# Mutating a minibinder against a DUF4362 domain-containing protein

The target is a DUF4362 domain-containing protein from Bacillales.

Target sequence: MKKYYVAILICIFFISGCQQNQVTPKITYVSGSVQEDYQPSPEDIVNKHGDITNLETFQIFKDNIDHGESDEIRIVTYTEEGDPMIHELLYDGKLIHSTEDTTRDHFGSGSINSISCESLEAEDKAERTDYYLSGCTNQSNGPLVLVIWK

Starting binder sequence: SNEELEKLKKELKDEFEKFLDEVEKIKEKNKDDEEKVDEEVKKLFDENPVLQQKMDRYSKYAAKLRLGKDLDEEDFKKIRRSFLDRVLRYARQ

All structures and binding changes described here were predicted by computer, and none was measured.

## Step 1: K13F

With K13F, in the binder's first helix, the modelled interaction got much weaker. Lys13 had rested against the target's Phe107 and hydrogen-bonded to its backbone. Phenylalanine has no side-chain donor for that bond, which may have mattered, but the variant had no reliable binding pose to inspect. The starting design remained the reference.

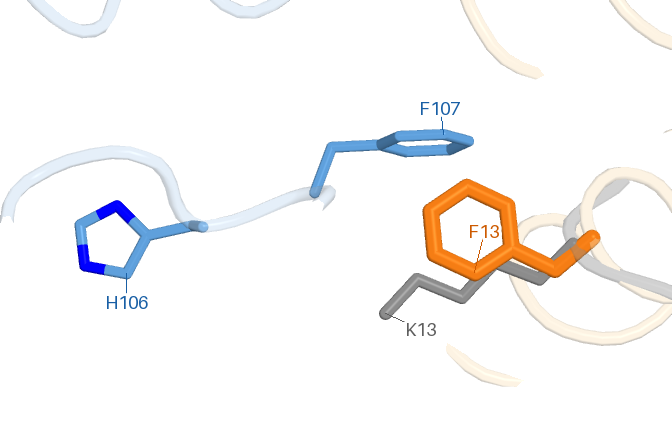
K13F by the target's His106 and Phe107, with the variant overlaid on the earlier pose (old side chain gray, new one orange, target residues blue). Only one of the repeated predictions is pictured each time, with dashes for its possible hydrogen bonds; the text counts only contacts that most of the models share.

## Step 2: K78H

K78H, in helix 4, weakened the modelled interaction sharply. Lys78 had lain against the target's His49 and formed a salt bridge with Asp51. Histidine kept only the His49 contact, probably because it is shorter and mostly uncharged. The binder shifted, and its Ser82 lost a hydrogen bond to His49.

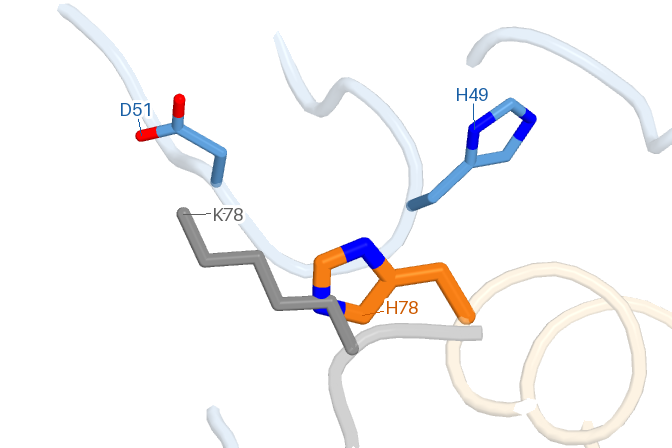
K78H beside the target's His49 and Asp51.

## Step 3: K78D and R89I

Combining K78D and R89I in helix 4 left the modelled interaction far weaker. Asp78 still touched the target's His49 but could not pair with Asp51, while Ile89 lay against the target's Leu144 as arginine had. The binder moved, gaining a hydrogen bond from its Asp85 to the target's Trp149 but losing, among other contacts, its Lys9 salt bridge to the target's Glu81. The charge reversal at 78 was a plausible cause, though neither mutation was tested alone.

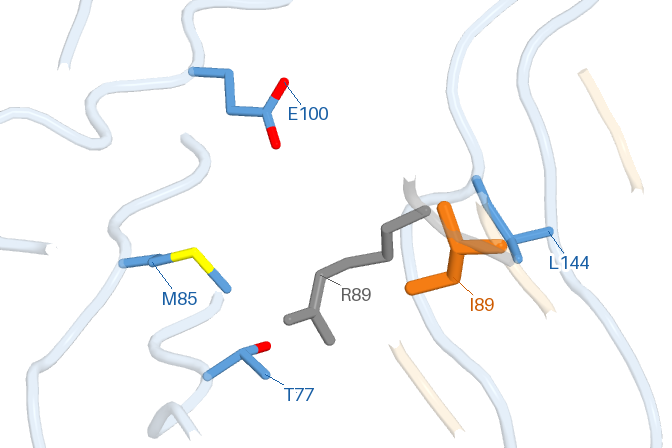
R89I with the target's Thr77, Met85, Glu100 and Leu144.

## Step 4: E34R

The modelled interaction got stronger with E34R, in helix 2. Glu34 had hydrogen-bonded to the target's Asn141, whereas arginine formed a salt bridge with the target's Glu123. The binder's acidic Glu35 already sat near Glu123, and now its Asp38 did too, so a positive charge probably relieved an otherwise repulsive patch. This design became the reference.

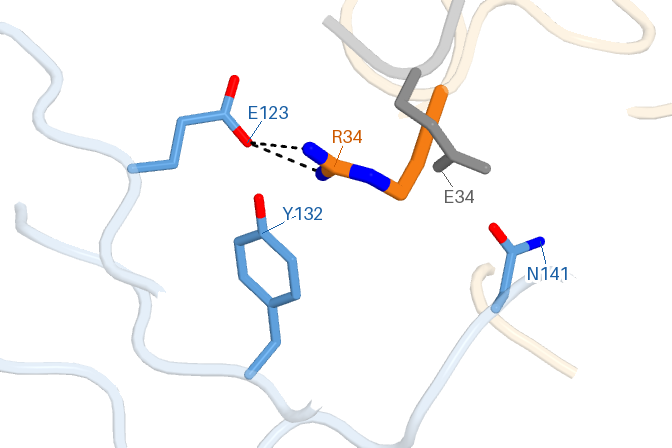
E34R with the target's Glu123, Tyr132 and Asn141.

## Step 5: R86L

R86L, in helix 4, made the modelled interaction much weaker. Arg86 had formed salt bridges with the target's Glu80 and Asp105 while leaning on Phe107. Leucine offers a greasy surface but nothing to balance those acids, which may explain why no dependable pose emerged.

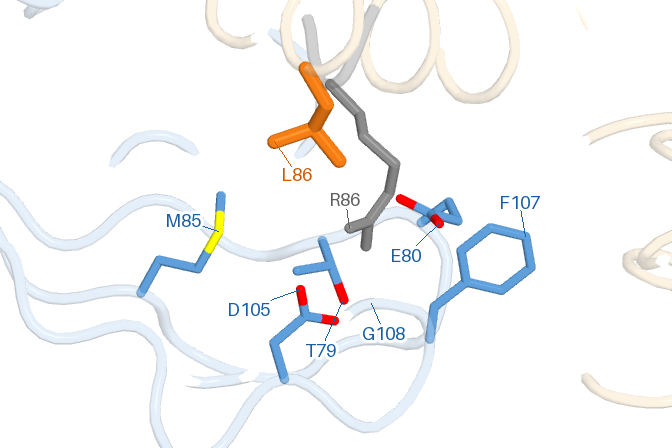
R86L overlaid on the earlier pose, with the target's Thr79, Glu80, Met85, Asp105, Phe107 and Gly108.

## Step 6: K78F

Under K78F, the modelled interaction weakened greatly. The new ring touched the target's His49, and in the shifted pose the binder's Ser82 gained a hydrogen bond to the backbone of the target's Glu80. As with histidine and aspartate, however, the Asp51 salt bridge was gone. Contact with His49 was apparently not enough without a positive charge.

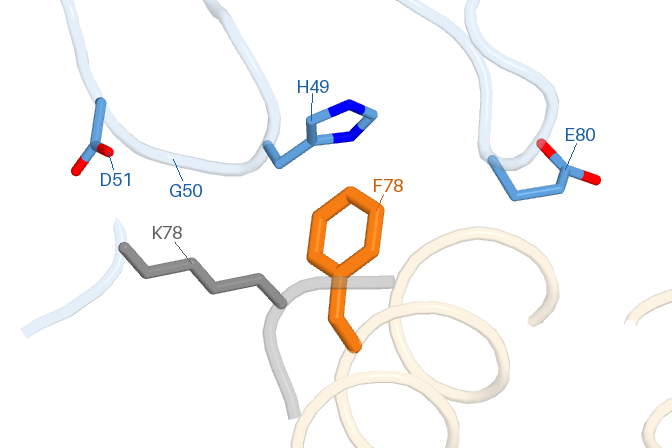
K78F with the target's His49, Gly50, Asp51 and Glu80.

## Step 7: L12A and F83E

Together, L12A in helix 1 and F83E in helix 4 left the modelled interaction about the same. Ala12 still reached the target's Phe107, as leucine had. Phe83 had covered the target's Glu80 and Phe107, but glutamate kept only Glu80, placing like charges together.

The binder shifted in ways that may have compensated. Its Tyr58 met Phe107, and its Arg86 gained a salt bridge to the target's Glu81 as its Lys9 lost one. Neither mutation was kept.

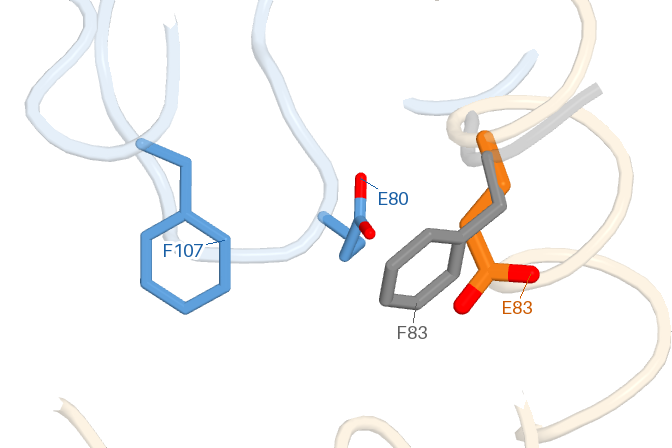
F83E beside the target's Glu80 and Phe107.

## Step 8: F16M and S82K

A far weaker modelled interaction followed F16M in helix 1 and S82K in helix 4. Methionine preserved the old ring's contact with the target's Phe107. Ser82 had hydrogen-bonded to the target's His49 and touched Glu80, but in a different binding pose, Lys82 paired with the target's Glu81 and Asp105 and lay against Phe107 and Gly108. The lysine may have drawn the binder into a poorer arrangement, although its effect could not be separated from that of F16M.

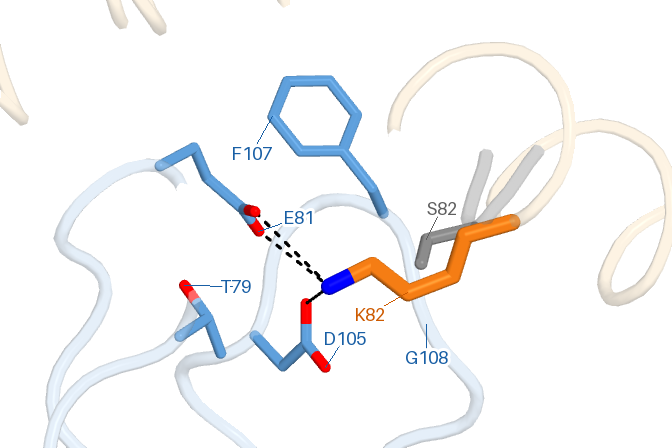
S82K with the target's Thr79, Glu81, Asp105, Phe107 and Gly108, with the old binder overlaid on the new pose.

## Step 9: R86Q

R86Q also brought a much weaker modelled interaction, and no trustworthy pose. Glutamine can donate hydrogen bonds, but it is neutral and shorter than arginine. Polarity alone seemed unable to replace the salt bridges to the target's Glu80 and Asp105.

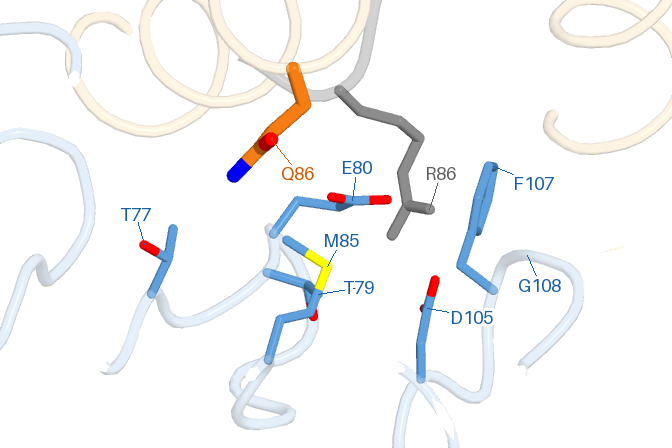
R86Q overlaid on the earlier pose, with the target's Thr77, Thr79, Glu80, Met85, Asp105, Phe107 and Gly108.

## Step 10: R66K and S82Q

R66K in helix 3 and S82Q in helix 4 together strengthened the modelled interaction. Arg66 had made no consistent contact, whereas Lys66 rested on the target's Glu81. Gln82 traded serine's hydrogen bond to the target's His49 for packing against it, and hydrogen-bonded to Glu80 and the backbone of Tyr78.

The pose adjusted, bringing the binder's Tyr58 onto the target's Glu80 and Phe107, and its Ile79 onto His49. This broader fit may explain the gain, which could not be assigned to either mutation. Both joined E34R in the new reference.

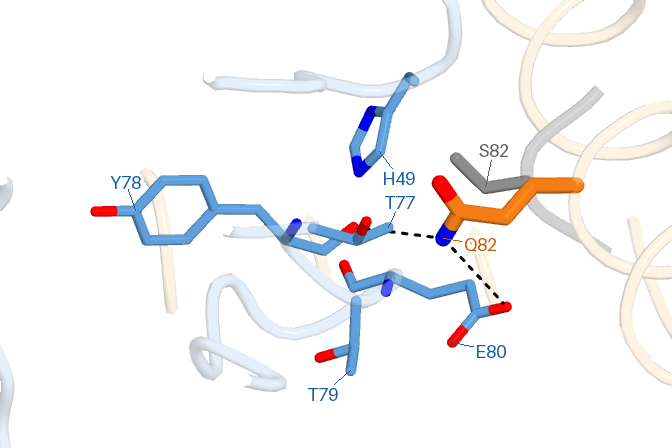
S82Q with the target's His49, Thr77, Tyr78, Thr79 and Glu80.

## Step 11: R86F

With R86F, the modelled interaction became far weaker. A ring could in principle stack on the target's Phe107, but it cannot pair with Glu80 or Asp105. Like leucine and glutamine, it gave no credible pose, again pointing to arginine's charge and reach.

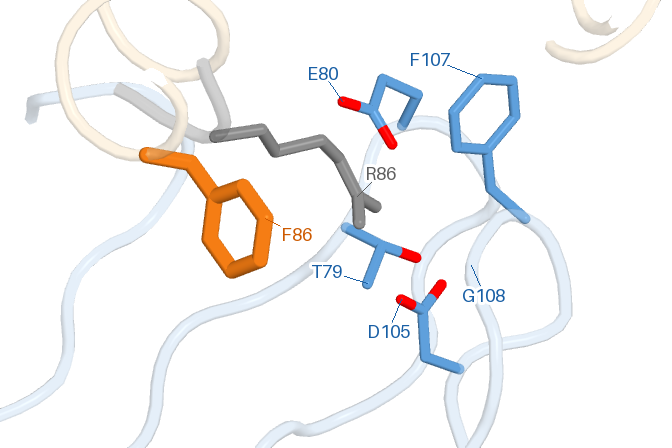
R86F overlaid on the earlier pose, with the target's Thr79, Glu80, Asp105, Phe107 and Gly108.

## Step 12: K13H

K13H left the modelled interaction essentially unchanged. Histidine reproduced both lysine's packing on the target's Phe107 and its hydrogen bond to that residue's backbone. Set beside K13F, this suggested that a ring is acceptable here if it carries a hydrogen-bond donor. The reference kept Lys13.

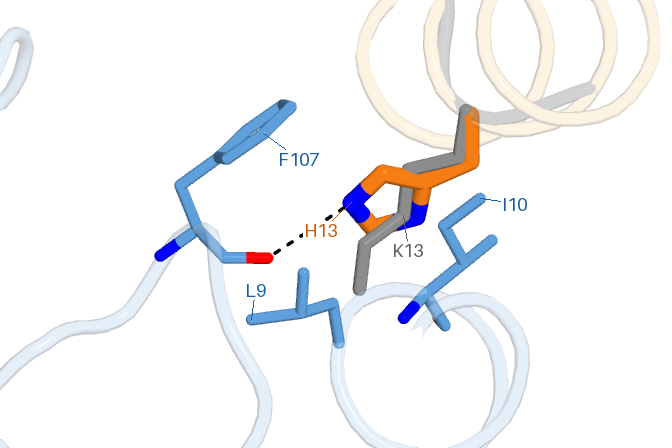
K13H with the target's Leu9, Ile10 and Phe107, with the old binder overlaid on the new pose.

## Step 13: R34L

The modelled interaction weakened sharply with R34L. Arg34 had paired with the target's Glu123 and rested on Asn141, despite the positive Lys125 nearby. Leucine only grazed the target's Ser140 and Asn141. The binder shifted, making new contacts through helices 3 and 4 but losing its Asp38 salt bridge to Lys125. Both glutamate and arginine had made polar bonds here, so leucine probably removed a hold on helix 2.

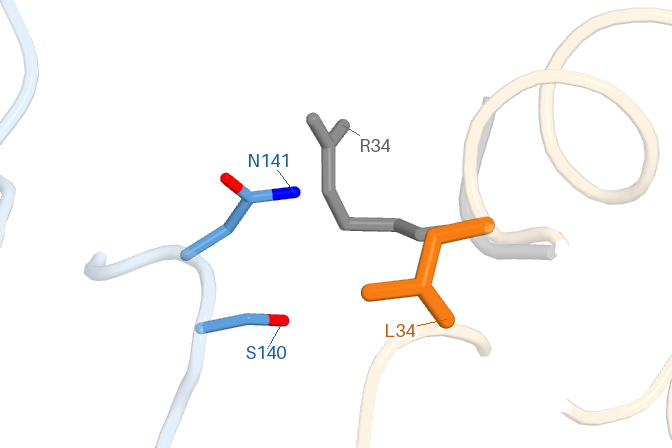
R34L near the target's Ser140 and Asn141, with the old binder overlaid on the new pose.

## Step 14: L88Q

L88Q, in helix 4, produced a much weaker modelled interaction. Leu88 had only brushed the target's Arg128 and Leu144, and Gln88 found no lasting partner in what became a different pose. Such faint contacts did not explain so large a loss.

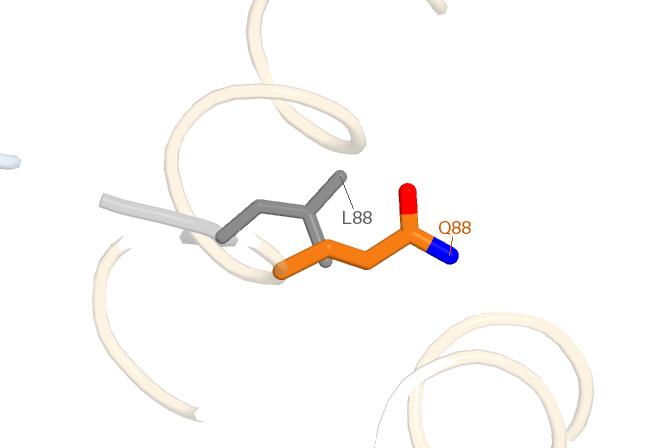
L88Q with the old binder overlaid on the new pose, and no target residue near enough to draw.

## Step 15: R81G

R81G, also in helix 4, made the modelled interaction weaker. The binder's Arg81 had lain against the target's Trp149, whose broad ring suits a long, flat-tipped side chain. Glycine scarcely reached Trp149 or Arg128. The binder shifted, picking up contacts around the target's Glu80 to Gly82 but losing its Asp38 salt bridge to Lys125. Lost packing, and perhaps glycine's tendency to loosen helices, could account for the decline.

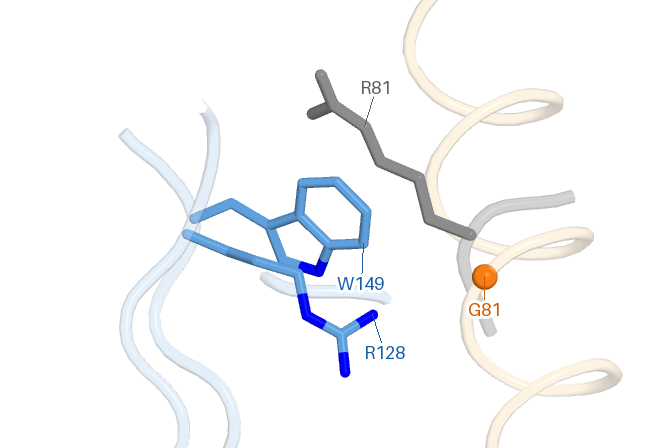
R81G beside the target's Arg128 and Trp149.

## Step 16: Q82G

After Q82G, the modelled interaction stayed about level. Glycine gave up glutamine's packing on the target's His49 and its hydrogen bonds to Tyr78 and Glu80, while the binder's Leu67 gained a contact with the target's Gly82. Glutamine's contacts thus appeared dispensable, cautioning against crediting them with the gain in step 10. The reference kept Gln82.

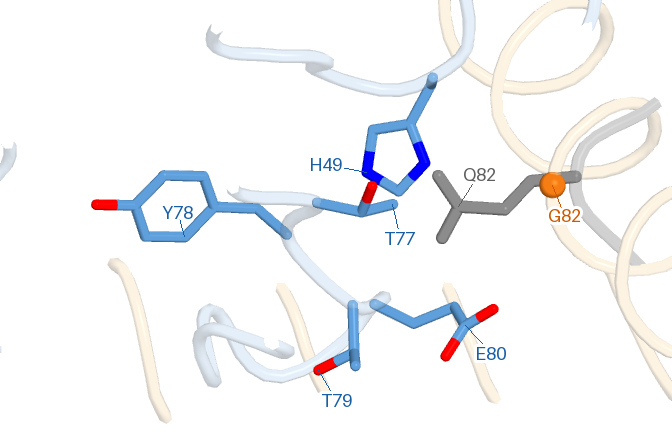
Q82G with the target's His49, Thr77, Tyr78, Thr79 and Glu80.

## The final design

The best design was the reference from step 10, carrying E34R, R66K and S82Q. Its modelled interaction was much stronger than that of the start, and its interface was predicted with confidence.

Final binder sequence: SNEELEKLKKELKDEFEKFLDEVEKIKEKNKDDREKVDEEVKKLFDENPVLQQKMDRYSKYAAKLKLGKDLDEEDFKKIRRQFLDRVLRYARQ

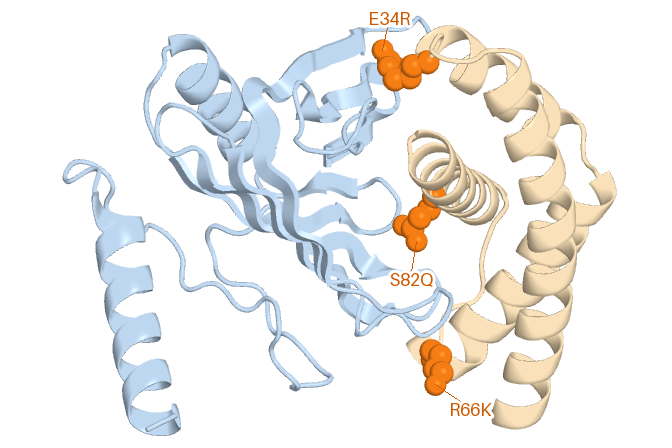
The final complex, with the target pale blue, the binder pale orange and the side chains that differ from the start as orange spheres.

## What this target wants from a binder

The predictions favored long, positive side chains facing the target's acids: the binder's Arg86 at Glu80 and Asp105, its Lys78 at Asp51, and its Arg34 at Glu123. Every replacement tried for these residues gave a much weaker modelled interaction.

Around the target's Phe107, they favored lysine or histidine at binder position 13, able to pack and bond to the backbone, with Leu12, Phe16, Tyr58 and Phe83 providing cover. They also favored a substantial side chain at binder position 81 against the target's Trp149, and keeping Leu88, for unclear reasons. Lys66 and Gln82 helped as a pair, though position 82 tolerated glycine.

The changes to avoid, by these predictions, were removing the key positive charges, stripping the donor from position 13 or the side chain from 81, and combining Lys82 with Met16, whose new salt bridges came with a poorer pose.